The binder covered a patch of a Pseudomonadota sugar O-acetyltransferase where a short helix lay beside a stretch of loops. The helix offered aliphatic side chains, and the loops offered two phenylalanines, exposed backbone and a pair of arginines.

Target sequence: MCSSGKKRSLSAAIIEKIGKNAYFEPRFRCEFGFNISIGDNFYANFDCIILDGGEVTIGDNVLFGSRVGIYTSNHAINADERKAGACYAKAVTIDHSVWVGGGVHINQGVTIGDNSIIGSGSVVTKDIPANMIAAGVPCRVIRSITAADSVGFTG

Starting minibinder, 92 residues: DDAVRRDRAELGAALREAAALLRDAGQEELARFVEERIDAARRGSARRAEEILLEVIPRGRGQKIPREDKKKIYRVLWRMIELLERLIAAEN

The two are predicted to dock like this:
């Protein structure tokens, strides 16, 4: 992906820490921006949303499909507490070289380890270890990524 | 038209609100920087106002602002961004 000649939109400019060659297809939205850190070579397809009431950390070389959502805040499970306004946040971490498929939703407190792939349409409610393919609602590990998955692309 | 005039008035109000929030957070110089640009942002094209915000936003990144004050300021910034997106679309 070539970064030369493209200006950052106001939406991208509001992100506190962002590495080189990051690119967001329109229309990206976040709750604030100051709680988001993104590494190098990030790409997000259309209509991604990050609610950064808690910290969101994204590593290098991460790919988002369209309509990926990250949600760091929850209302209370107890209905009376929710009515009273109880809300709390837990950080989300996406490590390096993760591919998050389109329509994936990532809940608070989740860490997705290096190199893992999250299948489209998944709801990630728990940590995903490194080097896994995971999918589903709720998202579950399907298998490890191995050398057998290589197709010989060298770039 | 009336929607464009309302959005421009709301942009001016949002800039004043942002400056007041910055001042309350002890960011006097940044508040003044914003205040000095309110008139230009209100009266110019939507693209000109966008350019002004792109100048303002990076200046806030280096500032020591309490987290709860940051939340309020960033909510106003997002309101301004959404207003500008509508105004830019109306100019095209």
């Amino acid at each position: 992906m070539c970064s030369s000649g493209k200006k950052r939109s106001l939406s991208a400019a509001i992100i506190e820490k962002i590495g080189k060659n990051a690119y967001f297809e329109p229309r990206f939205r976040c709750e604030f921006g100051f709680n988001i850190s993104i590494g190098d070579n990030f790409y997000a397809n259309f209509d991604c949303i990050i609610l950064d009431g808690g910290e969101v950390t994204i590593g290098d070389n991460v790919l988002f499909g369209s309509r990926v959502g990250i949600y760091t805040s929850n209302h209370a499970i107890n209905a009376d507490e929710r009515k009273a306004g109880a809300c709390y946040a837990k950080a989300v971490t996406i490590d390096h070289s993760v591919w998050v498929g389109g329509g994936v939703h990532i809940n608070q407190g989740v860490t997705i380890g290096d190199n893992s792939i999250i299948g489209s349409g998944s709801v990630v409610t728990k940590d995903i270890p490194a080097n896994m393919i995971a999918a589903g609602v709720p998202c579950r590990v399907i298998r490890s990524i191995t050398a057998a998955d290589s197709v010989g692309f060298t770039g | 038209d009336d929607a464009v005039r309302r959005d421009r008035a709301e942009l001016g109000a949002a800039l004043r609100e942002a400056a007041a929030l910055l001042r309350d957070a002890g960011q006097e110089e940044l508040a003044r920087f914003v205040e000095e640009r309110i008139d230009a942002a209100r009266r110019g094209s939507a693209r000109r106002a966008e350019e002004i915000l792109l100048e303002v936003i990076p200046r806030g990144r280096g500032q020591k602002i309490p987290r709860e004050d940051k939340k309020k300021i960033y909510r106003v910034l997002w309101r301004m961004i959404e207003l500008l997106e509508r105004l830019i679309a109306a100019e095209n």

Helix 3 of the binder rested on target L10 and A13, and the following loop reached the backbone at target A13 and I15. Helix 4 ran across target I14, F32 and F34 toward target R27 and R29. All structures and binding effects described here were computed, not measured. Residues below belong to the binder unless marked as the target's.

## Trial 1: V56→I + K71→E + E82→D

V56 had no steady contact with the target, K71 lay against target F32 and F34, and E82 formed a salt bridge with target R29. The substitutions were predicted to strengthen binding and were carried forward.

E71 kept both aromatic contacts, while D82 paired with target R27 as well as R29. Nearby, R61, G62 and K70 all engaged target E16. The shorter acid may have fitted better between the arginines, though its effect was not isolated.

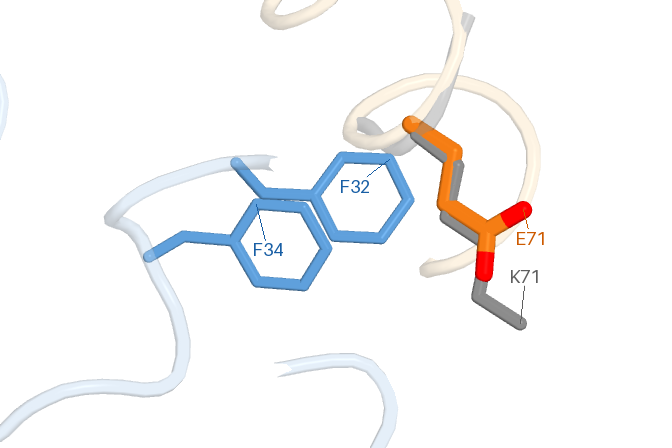
K71→E beside target F32 and F34, with the old side chain gray, the new one orange and target residues blue. Each close-up shows one of several predicted models, with close polar atoms joined by dashes; the description keeps to bonds found in a majority of the models.

## Trial 2: L54→E + R67→L + W78→N

L54 touched target L10, and R67 met target F34 and the backbone of target G53. W78 nestled among target S11, I14, R29, C30 and F32, hydrogen-bonding to the backbone of the last two. This set was predicted to weaken binding and was dropped.

E54 and L67 kept their nonpolar neighbors, but L67 lacked the backbone bond. N78 touched target C30 and bonded to the backbone of target E31 and F32, which probably could not repay the loss of the broad indole ring.

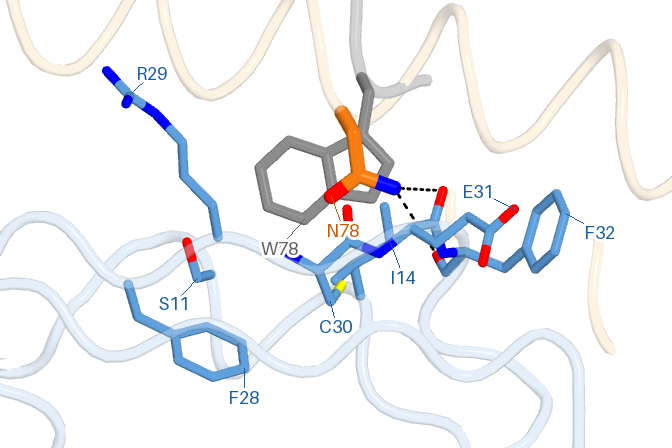
W78→N among target S11, I14, C30, E31 and F32.

## Trial 3: E10→A + L53→F + I57→L + P58→E

L53 contacted target L10 and I57 contacted target A13, whereas E10 and P58 had no steady partner. Predicted binding strengthened, and all four substitutions joined the best design so far.

F53 stayed on target L10, now joined by L84, and L57 reached target I14 as well as A13. Fuller hydrophobic coverage of the target helix plausibly outweighed a lost salt bridge between K70 and target E16.

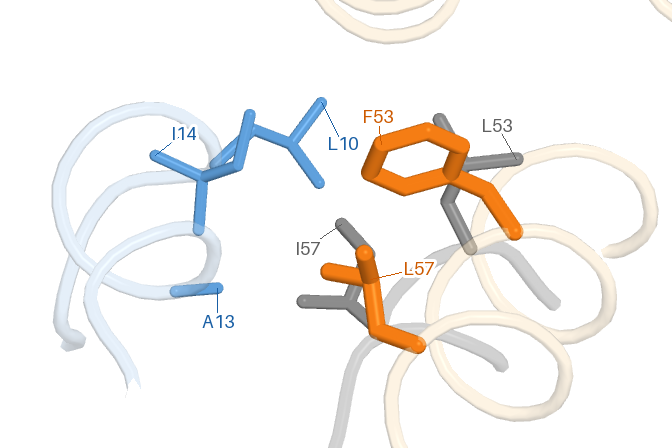
I57→L and L53→F with target L10, A13 and I14.

## Trial 4: D39→E + E71→I + W78→H

D39 made no steady contact, E71 leaned on target F32 and F34, and W78 spanned the target's helix and loop. Predicted binding was about unchanged, so nothing was adopted.

I71 retained both contacts. H78 still touched target I14, C30 and F32 and bonded to the backbone of target F32. Like tryptophan, histidine has a ring with an NH donor, which may explain the tolerance.

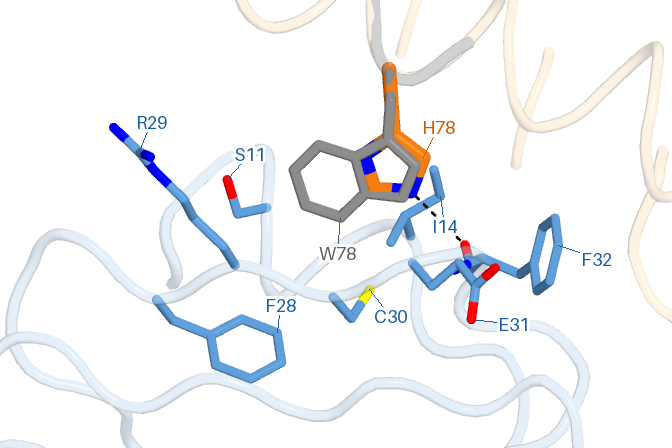
W78→H with target I14, C30, F32 and their neighbors.

## Trial 5: E50→M + L57→V + D82→E

E50 paired with target K7 and touched target L10, L57 covered target A13 and I14, and D82 paired with target R29. The combination was predicted to weaken binding and was set aside.

E82 preserved its salt bridge, but uncharged M50 could not, and the shorter V57 only grazed the target helix. Either loss could have contributed.

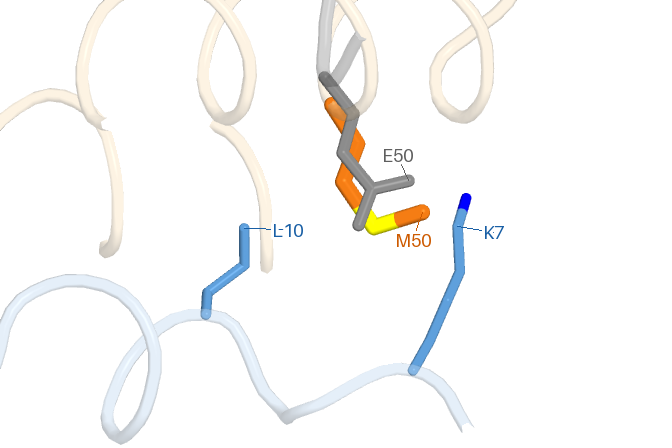
E50→M beside target K7 and L10.

## Trial 6: E50→I + L57→Y + E71→R + L77→F

Beforehand, E50 met target K7 and L10, L57 met target A13 and I14, E71 met target F32 and F34, and L77 met target I14. Predicted binding weakened greatly, and the variant was discarded.

I50 lost the salt bridge, and R71 traded target F34 for the backbone of target G53. Y57 left target A13 and bonded to the backbone of target I14. With both Y57 and F77 against that isoleucine, crowding was a possible cause.

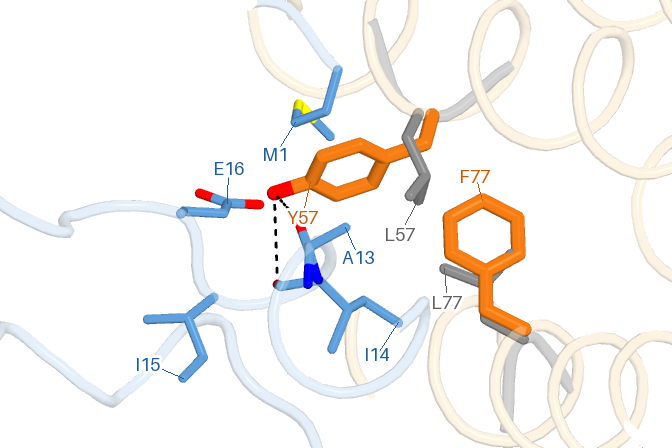
L57→Y and L77→F near target A13, I14, I15 and E16.

## Trial 7: L54→D + W78→M + D82→K + L84→F

L54 and L84 both touched target L10, W78 bonded to the backbone of target C30 and F32, and D82 paired with target R29. These substitutions were predicted to weaken binding sharply, and none was kept.

The binder could not be placed reliably, so its new contacts were unknown. On chemical grounds, removing the indole and putting a positive charge near the target's arginines were both likely liabilities.

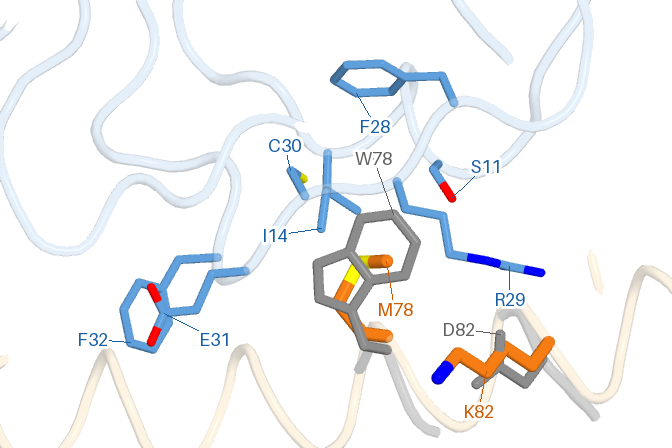
W78→M and D82→K with target I14, R29, C30 and F32.

## Trial 8: E50→K + G62→S + R67→Y + K70→R

E50 paired with target K7, and G62 brushed target E16. R67 and K70 rested on target F34, with R67 also bonded to target G53. Weaker binding was predicted, leaving the best design so far in place.

Y67 and R70 kept those contacts, and Y67 added a hydrogen bond to target N35. S62 had no steady partner, and K50 lost the salt bridge. Reversing the charge near target K7 may have cost more than the extra bond supplied.

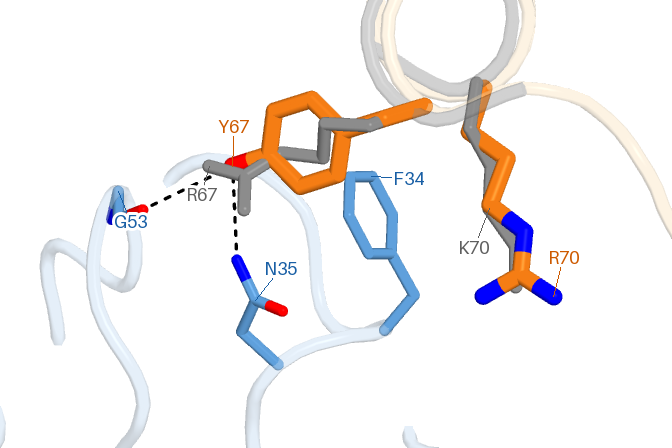
R67→Y and K70→R beside target F34, N35 and G53.

## Trial 9: D39→E + R67→S + K72→P

Of these residues, only R67 steadily contacted the target, at F34 and G53. The trial left predicted binding much as it was and was not carried forward.

S67 merely skimmed target F34, and E39 and P72 had no steady partners. The arginine's contacts therefore seemed dispensable.

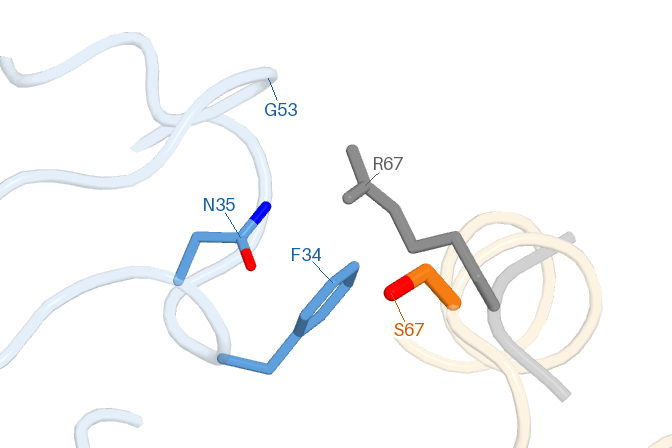
R67→S near target F34, N35 and G53.

## Trial 10: K70→R + R75→I + W78→F + I88→L

K70 touched target F34, R75 touched target F32, and I88 grazed target L10. W78 held its two hydrogen bonds to the target loop. A large weakening of binding was predicted, and the set was rejected.

R70 stayed on target F34, but I75 and L88 made no steady contact, and E50 and L54 left target L10. F78 lay against target I14, C30 and F32 without hydrogen bonds, suggesting that a ring alone was insufficient.

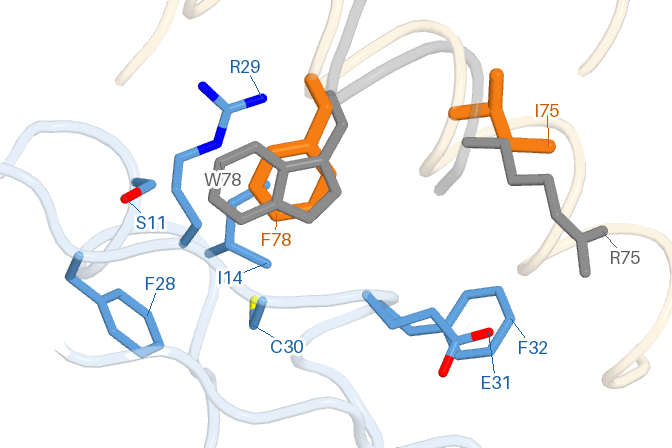
W78→F and R75→I with target I14, C30 and F32.

## Trial 11: L57→I + R67→N + W78→V

L57 covered target A13 and I14, R67 reached target F34 and G53, and W78 bridged the target's helix and loop. Together the substitutions were predicted to weaken binding greatly and were dropped.

I57 kept only target I14, and N67 had no steady contact. V78 touched target C30 and F32 but lost the helix and the backbone bonds, probably because valine is small and its side chain has no donor.

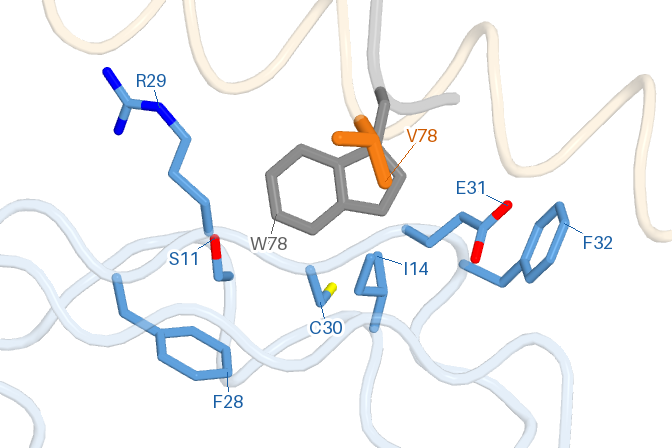
W78→V among target S11, I14, C30 and F32.

## Trial 12: L22→Y + A40→P + R61→K

L22 and A40 had no steady target contact, while R61 bonded to the backbone of target A13 and lay along target E16. This trial was predicted to strengthen binding and gave the new best design so far.

K61 added a backbone bond to target I15, although L77 loosened from target I14 and D82 lost target R29. Lysine's compact charged tip may have suited the carbonyls at the helix end. Y22 and P40 remained off the interface but could have acted through the fold.

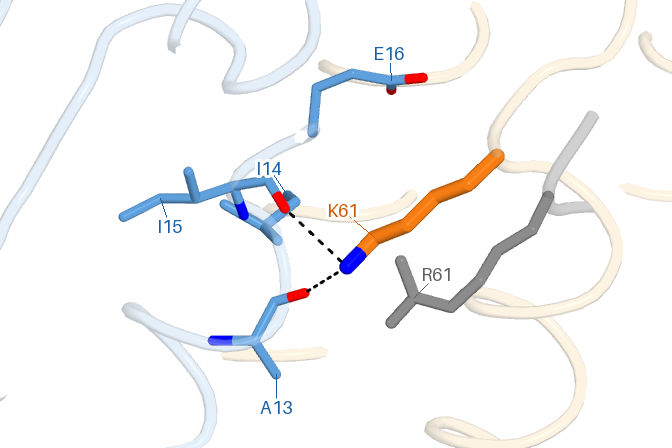
R61→K beside target A13, I14, I15 and E16.

## Trial 13: R67→Q + K70→D + D82→I

R67 and K70 lay on target F34, R67 also bonded to target G53, and D82 now paired with target R27. Predicted binding became far weaker, so the substitutions were not retained.

Q67 and D70 kept only target F34, and I82 scarcely reached target R29. E85 switched from target R27 to R29, and K61 lost both backbone bonds. Removing an acid beside the arginines probably hurt, and D70 may have repelled target E16.

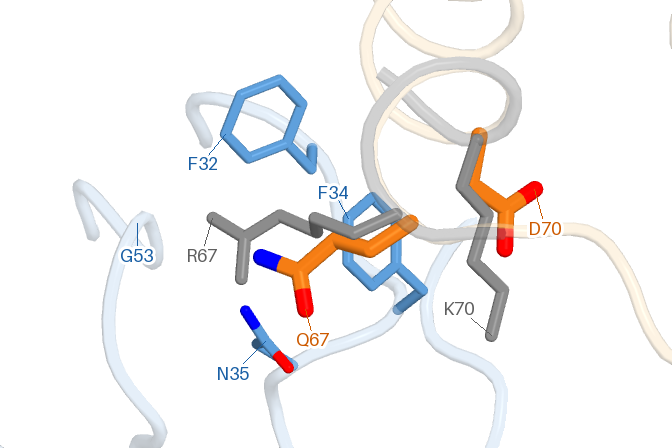
R67→Q and K70→D with target F32, F34, N35 and G53.

## Trial 14: K61→R + E71→V + L77→Y

K61 bonded to the backbone of target A13 and I15, E71 touched target F32 and F34, and L77 brushed target I14. The changes were predicted to weaken binding and were set aside.

V71 and Y77 made similar contacts, and R61 added a backbone bond to target I14, while G62 lost its bond to target E16 and R67 left target F34. These mixed shifts did not clearly explain the outcome.

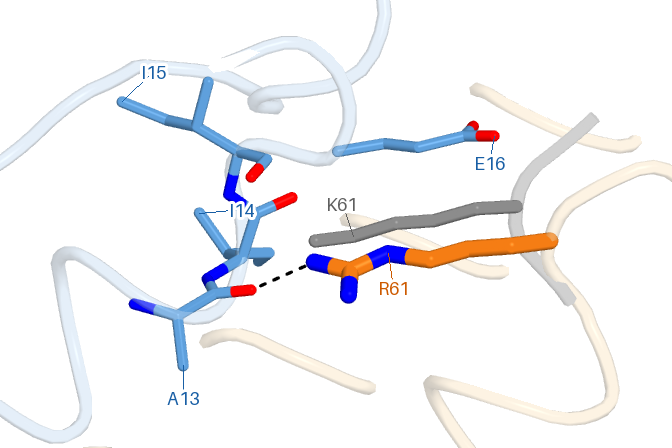
K61→R beside target A13, I14, I15 and E16.

## Trial 15: E50→Q + F53→L + L57→V + E71→D

E50 lightly touched target K7 and L10. F53 sat on target L10, L57 on target A13 and I14, and E71 on target F32 and F34. Predicted binding weakened, and the variant was dropped.

Q50 and L53 contacted target L10, but V57 hardly reached the helix and D71 lost target F34. Shortening several side chains probably loosened the fit.

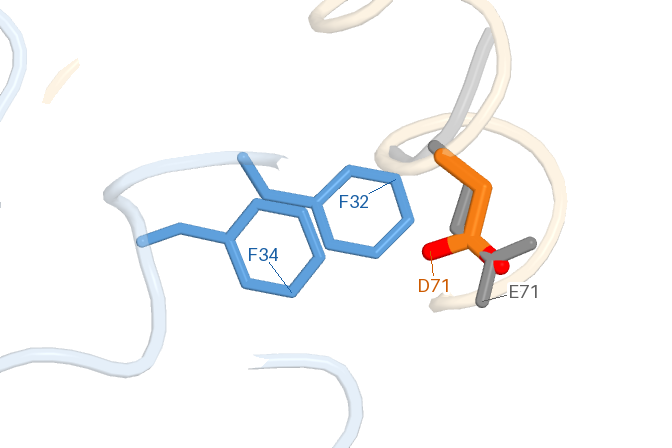
E71→D beside target F32 and F34.

## The final design

The overall best design came from trial 12 and combined the substitutions of trials 1, 3 and 12. It was predicted to bind far more strongly than the start, with a confidently modelled interface.

Final sequence: DDAVRRDRAALGAALREAAALYRDAGQEELARFVEERIDPARRGSARRAEEIFLEILERGKGQKIPREDKEKIYRVLWRMIDLLERLIAAEN

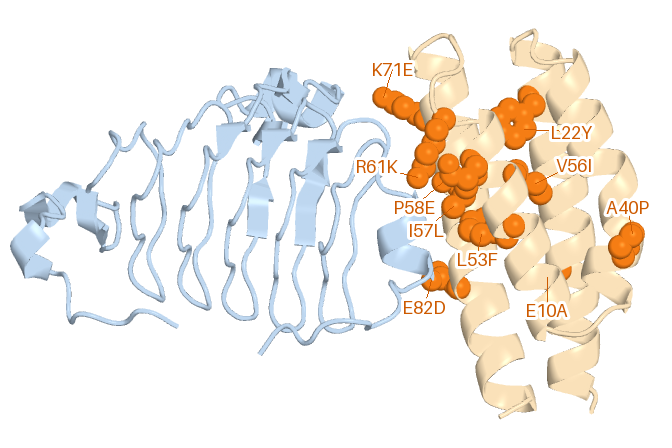
The final complex, with the target pale blue, the binder pale orange and side chains that differ from the start as orange spheres.

## What this target wants

Because substitutions always came in groups, preferences at single positions remained inferences. The predictions favored a ring with a hydrogen-bond donor at position 78, covering target I14 while bonding to the loop backbone. Tryptophan served, and histidine was tolerated.

Around it, they favored hydrophobic coverage: F53, L54, I81 and L84 on target L10, leucine at 57 across target A13 and I14, and Y74 over target I14, F32 and F34. K70 and E71 also lay on target F34, while position 67 could accept a small residue. At the edges, they favored lysine at 61 for the exposed backbone, and the acids D82 and E85 facing the target's arginines.

The predictions argued against asparagine, methionine, phenylalanine or valine at 78, valine or tyrosine at 57, and removing the negative charge at 50 or 82.